User: The target is a bacterial RelE/ParE family toxin from a type II toxin-antitoxin system.

Its sequence: MAWRVEFSTPASEELFSLDVAVQRRIAKYLRDRISTEKDPRRFGKPLLGDKKGLWCYRVGDYRLISLIKESVKIVTIFRVGHRRNIYD

The starting nanobody, numbered sequentially along its chain: QVQLVESGGGLVQAGGSLRLSCAVSGRTSSINFMGWFRQAPGKEREFVAGISWSDGSTYVADSAKGRFTISRDNAKNSVYLQMDSLKPEDTALYYCAAGRFLSVEFAYFPSLYQYWGQGTQVTVSS

Predicted structure:
Amino acid sequence: MAWRVEFSTPASEELFSLDVAVQRRIAKYLRDRISTEKDPRRFGKPLLGDKKGLWCYRVGDYRLISLIKESVKIVTIFRVGHRRNIYD
Amino acid sequence: QVQLVESGGGLVQAGGSLRLSCAVSGRTSSINFMGWFRQAPGKEREFVAGISWSDGSTYVADSAKGRFTISRDNAKNSVYLQMDSLKPEDTALYYCAAGRFLSVEFAYFPSLYQYWGQGTQVTVSS
């Protein structure tokens, strides 16, 4: 069974505020690399410190802050934003 | 807000046809994409077909290509799913969904649709 991707309401709002070209790049990344049968941790990196337990994916200058839910095979995206703004 | 009400579900024999309707009301100006999803017992909700509100382009999942057609009636603010050559595997609860500012590349992600109907049951007997 393939991993599924879900978005929180705030993340979906952030996603759809981006240029359409950036949205398309993010969609392709998620379909090709994350929503597969393989471990989604093959890409991205864990966050540290006070964000320990979260995972960050990179798509060009943009970042997807995620929680990987192993038991249900869901990657939940909580934040979408430009690398300069995402950690604020 | 936006409200979605599905109708047209029922019991049909394999090889038969059904036409599902989704009546759309409320603040429809913010909607840019409409989708049909289905969920069989014990399975995940999956995309069936979608239609872009701006240009009318349609998208159909591989499992339904050649059998299902999505359309829109602007005068009635309605979206339809014509289902032909039905199979027992099509048995599911069918949901209409609407998204704001949704690009077609994200049509397969249910979490990106803001408005959902209550669902209409389709049962296909062999």

Where is the site?

Reply: It spans the toxin's first strand, around R4 to F7, and the helices that follow. The nanobody reaches it mainly through CDR3. All structures and binding effects here come from evaluating computer models, not from measurements.

User: Each round mutates the best design so far, the template. In which direction does S103N push binding?

Reply: Nowhere, by prediction, so the template stays. S103 in CDR3 only grazes the toxin's F16 and Q23. The longer asparagine rests against target R24, but binder F106 loses contact with F7 and I26, possibly cancelling any benefit.

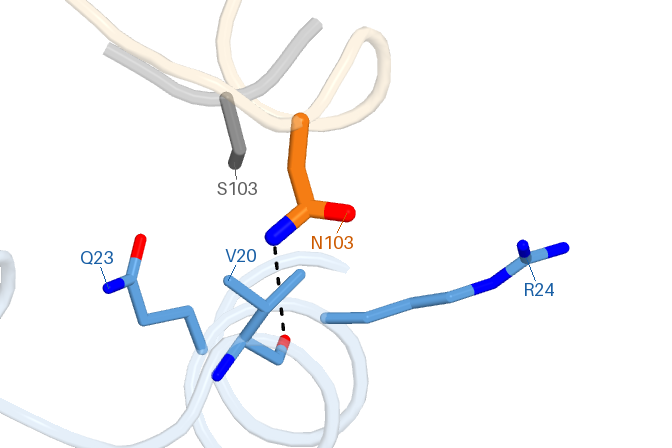
S103N near target V20, Q23 and R24, with the old side chain gray, the new one orange and target residues blue. Each close-up shows one of several predicted models, with close polar atoms joined by dashes; some don't hold up in repeat predictions, and the text doesn't count them.

User: Does L112F undermine what the template does well?

Reply: Yes, predicted binding falls. L112 in CDR3 nestles among the toxin's F7, S12, L15 and F16, a largely hydrophobic patch. The variant has no reliable pose, but a rigid ring may fit there less well.

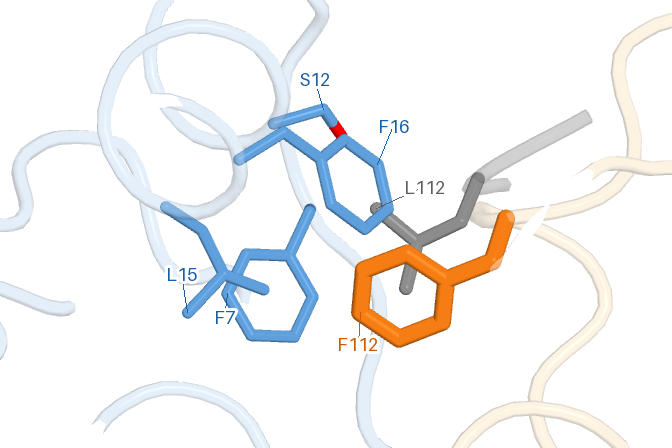
L112F with target F7, S12, L15 and F16.

User: Where does F101Y/L102I/L112A stand relative to the template?

Reply: Behind it in predicted binding, with an uncertain pose. In the template, all three CDR3 residues touch target F16. Alanine probably leaves space unfilled at 112, but the added hydroxyl at 101 or altered branching at 102 could also matter.

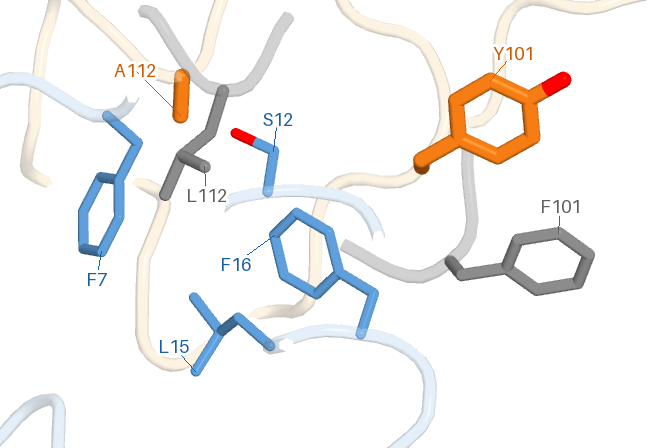
L112A and F101Y with target F7, S12, L15 and F16.

User: Is L112M a stronger binder than the template, or a weaker one?

Reply: A weaker one, as modelled, and it cannot be placed confidently. Methionine is hydrophobic and similar in size, so the patch around target F7 and L15 seems to favor leucine's branched shape.

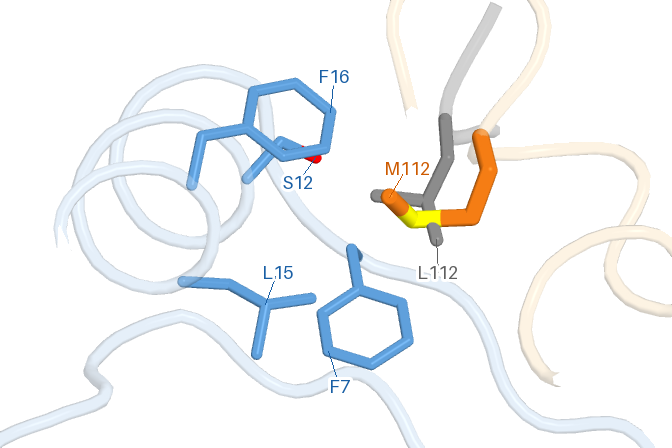
L112M with target F7, S12, L15 and F16.

User: Is the interaction likely to be reinforced by F101L?

Reply: No, it is predicted to weaken. Binder F101 lies against target F16, and leucine may not replace that ring-to-ring contact. With no dependable pose, this remains an inference.

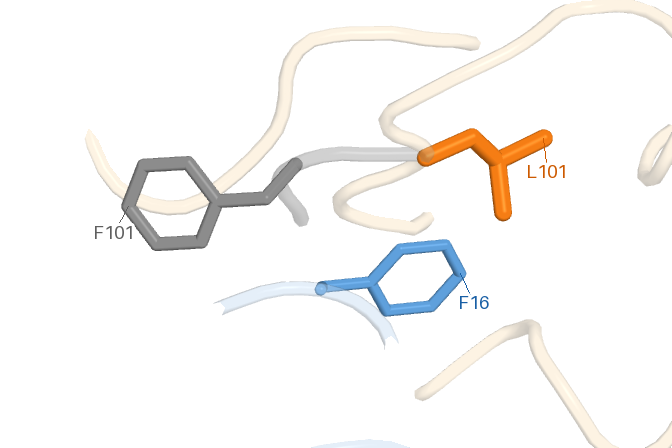
F101L, overlaid on the template's pose, with target F16.

User: Should I prioritize E105Q/F109L/S111L?

Reply: No, expected binding falls. In the template's CDR3, E105 forms a salt bridge with target R24, F109 contacts V5 and R31, and S111 touches E6 and hydrogen-bonds to F7's backbone. The variant removes the charge, ring and hydroxyl together, and its pose is unresolved, so no single mutation can be blamed.

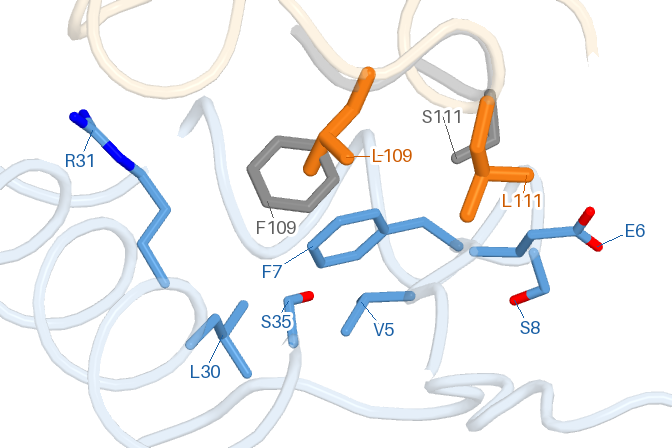
S111L and F109L, overlaid on the template's pose, with target V5, E6, F7 and R31.

User: Which way does L112W move binding?

Reply: Downward, in the prediction, with no convincing pose. Tryptophan is probably too bulky for leucine's place between target F7 and F16.

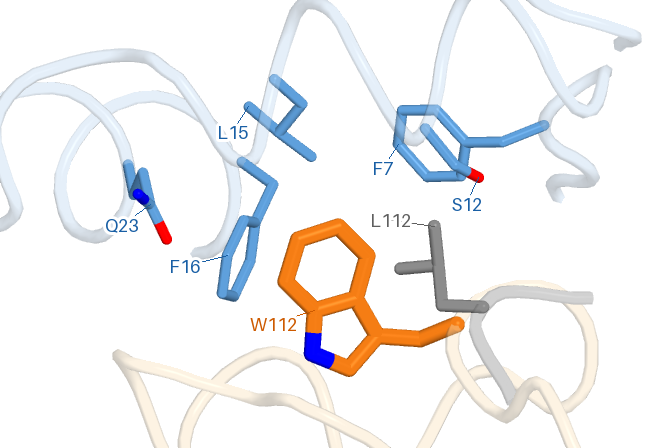
L112W with target F7, S12, L15 and F16.

User: Does S103A undercut the template?

Reply: No, it builds on it: predicted binding improves, and this becomes the template. Alanine settles against target Q23 and R24, where a methyl group may suit their hydrocarbon stems better than a polar side chain does. Binder R100 also gains a salt bridge with E13 and contact with F16, although F106 leaves F7.

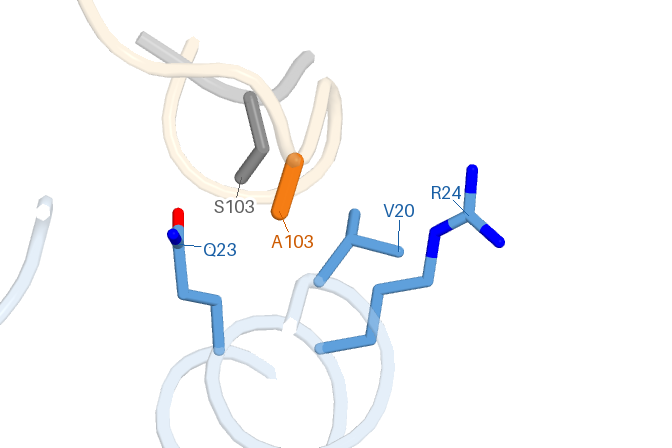
S103A with target V20, Q23 and R24.

User: How does F106L compare with the template?

Reply: Far ahead in predicted binding, so it is carried forward. Phenylalanine at this CDR3 position touches target L15, Q23, I26 and A27. Leucine keeps L15, Q23 and A27, trading I26 for F16. Binder F109 now reaches A27 and framework K43 touches M1, while R100 loses its new contacts. The smaller side chain may let the loop seat better against the helices.

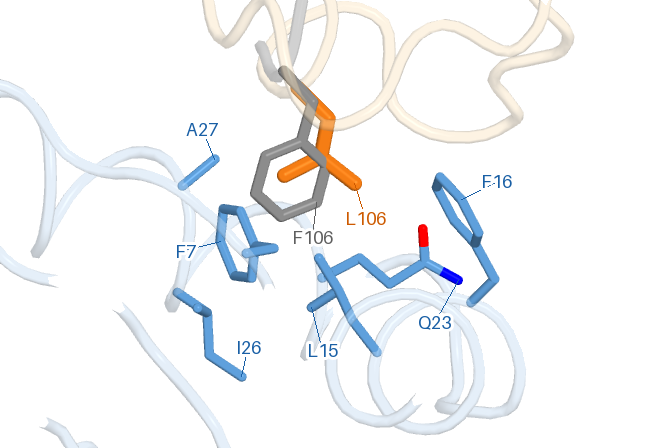
F106L with target L15, F16, Q23, I26 and A27.

User: Is F109Y stronger or weaker?

Reply: Neither; it is predicted to bind about equally, and the template stays. F109 covers target V5, F7, A27, L30 and R31, while tyrosine retains only V5 and F7. Binder Y108 also loses R31, and K43 loses M1. The contacts don't explain why these losses cost so little.

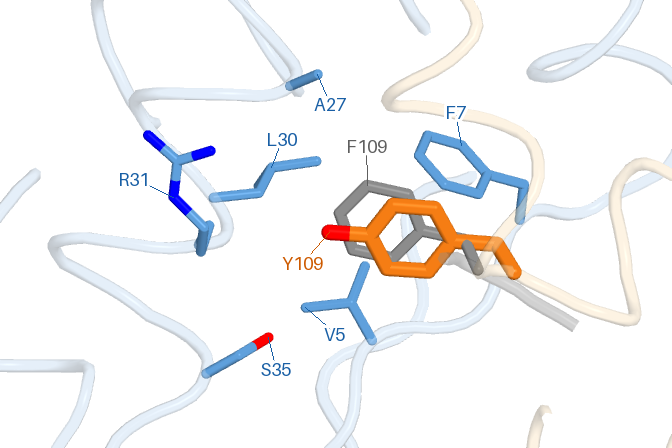
F109Y with target V5, F7, A27, L30 and R31.

User: Is E105L likely to reinforce the interaction?

Reply: No, the prediction is far weaker binding. Leucine gives up the salt bridge and packing with target R24 and touches K28 instead, while binder K43 loses M1. This positively charged stretch of helix appears to want an acidic partner.

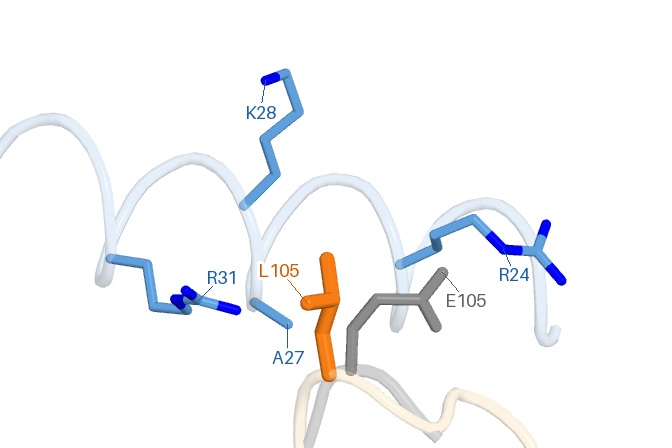
E105L with target R24, A27, K28 and R31.

User: Does Y108P/S111E/L112F deserve priority?

Reply: No, computed binding drops sharply, with no trustworthy pose. In CDR3, proline removes the ring that lies on target R31, and glutamate puts a negative charge near target E6. L112F was already unfavorable alone on an earlier template, so the individual shares are unclear.

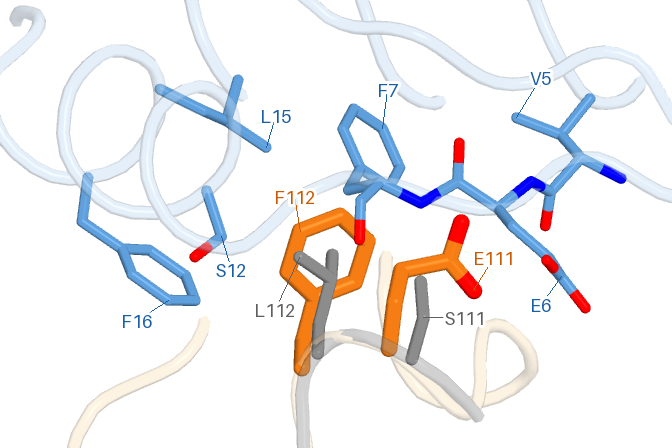
L112F and S111E, overlaid on the template's pose, with target E6, F7, L15 and F16.

User: In which direction does L112D push binding?

Reply: Steeply downward, by prediction, and the pose is uncertain. Burying a carboxylate among target F7, L15 and F16 would mean shedding its water with no positive partner to compensate.

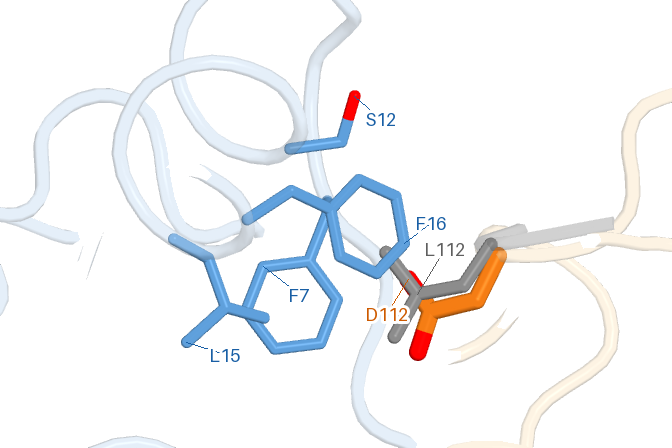
L112D, overlaid on the template's pose, with target F7, S12, L15 and F16.

User: Does Y108N undermine the template?

Reply: Yes, modelled binding is far weaker. Tyrosine rests on target R31, whereas asparagine makes no lasting contact. Binder F109 also loses R31, L106 loses F16 and K43 loses M1, though R100 regains F16. The ring may both cover the arginine and support the neighboring loop.

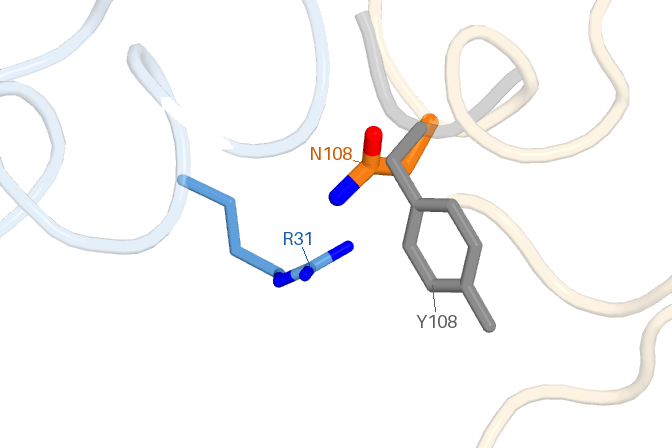
Y108N with target R31.

User: Where does F33V/L102R/F109Y stand?

Reply: Ahead in predicted binding, making it the new template. Position 33, in CDR1, has no steady target contact before or after. R102 keeps leucine's contact with target V20, hydrogen-bonds to L18's backbone, and bonds to Q23 through its own backbone. Y109 loses A27 but adds hydrogen bonds to S35 and R31's backbone.

Elsewhere, binder Y59 in CDR2 hydrogen-bonds to R31, A103's backbone bonds to Q23, and R100 touches F16. Packing is lost between K43 and M1, E44 and R4, and L106 and F16. This round alone cannot assign the credit.

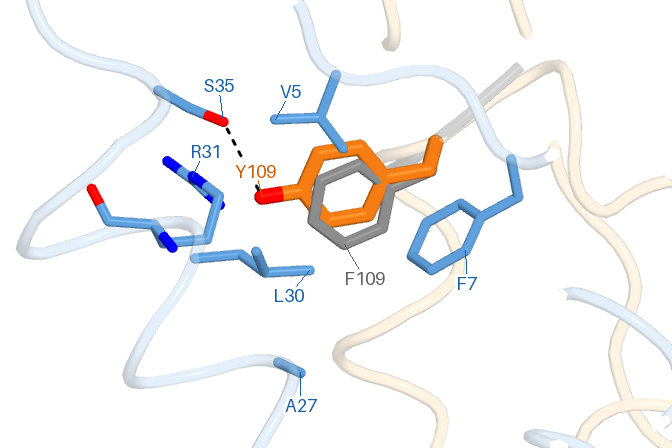
F109Y with target V5, F7, L30, R31 and S35.

User: Is Y109F a stronger binder or a weaker one?

Reply: Neither, as modelled, so the template keeps Y109. Phenylalanine gives up the hydrogen bonds, retains target V5, F7, L30 and R31, and recovers A27. The hydroxyl therefore seems dispensable, pointing to L102R, F33V or both for the preceding gain.

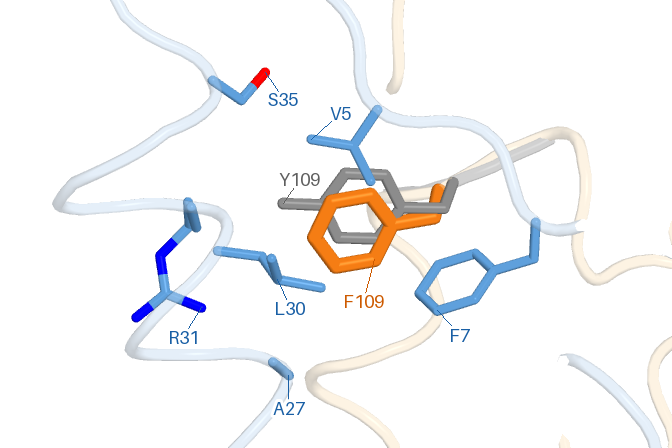
Y109F with target V5, F7, A27, L30, R31 and S35.

User: On this template, is L112D likely to reinforce the interaction?

Reply: No, predicted binding again falls steeply, without a reliable pose. The hydrogen bonds added elsewhere apparently cannot offset a charge in the hydrophobic patch at target F7, L15 and F16.

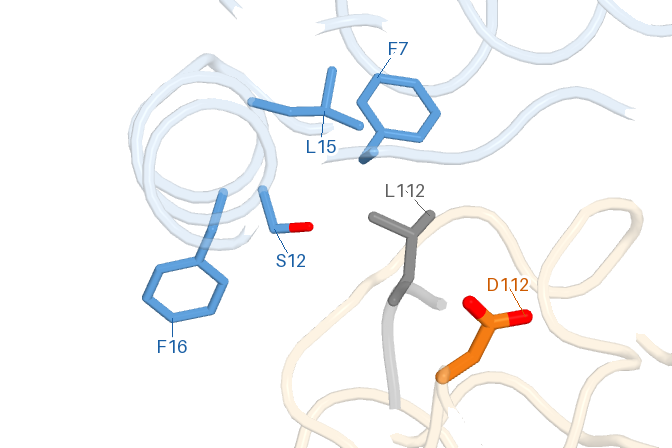
L112D with target F7, S12, L15 and F16.

User: Should I prioritize R102S/Y108R/S111D?

Reply: No, expected binding is far lower and the pose is unresolved. Serine probably cannot reach target L18 as R102 does, R108 would face the like charge of R31, and D111 that of E6. Any of these could contribute.

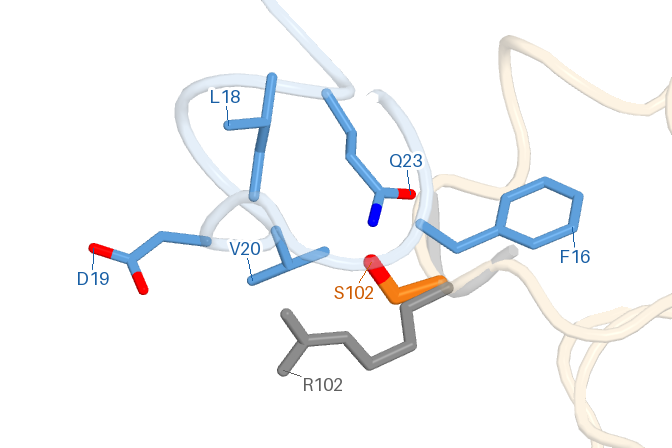
R102S, overlaid on the template's pose, with target L18, V20 and Q23.

User: Which design is best overall, and what does this target want?

Reply: The best is F33V/L102R/S103A/F106L/F109Y, predicted to bind far better than the start, with a confidently modelled interface.

Its sequence: QVQLVESGGGLVQAGGSLRLSCAVSGRTSSINVMGWFRQAPGKEREFVAGISWSDGSTYVADSAKGRFTISRDNAKNSVYLQMDSLKPEDTALYYCAAGRFRAVELAYYPSLYQYWGQGTQVTVSS

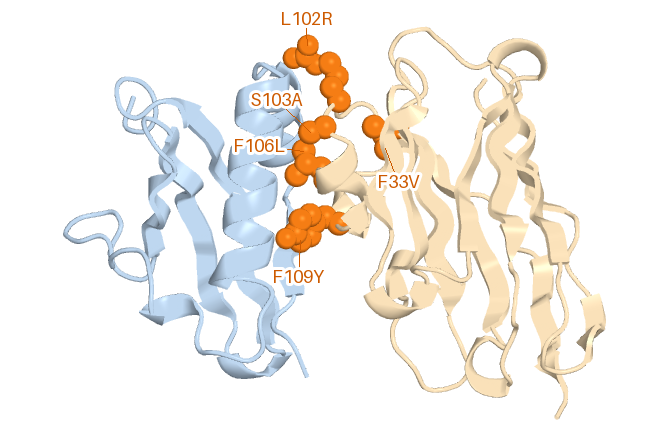
The final complex, with the target pale blue, the binder pale orange and side chains that differ from the start as orange spheres.

The predictions favor a closely fitted hydrophobic center in CDR3: leucine at 112 against target F7, L15 and F16, leucine at 106 against L15 and A27, phenylalanine at 101 on F16, and alanine at 103 beside Q23 and R24. Around it, they favor glutamate at 105 for R24, tyrosine at 108 on R31, and either phenylalanine or tyrosine at 109.

Arginine at 102 and serine at 111, both bonding to the toxin's backbone, look worth keeping, though neither is tested alone. Framework E44 also retains its salt bridge with target R4. The predictions argue against replacing L112, especially with a charge, removing the acid at 105, or giving up the rings at 101 and 108.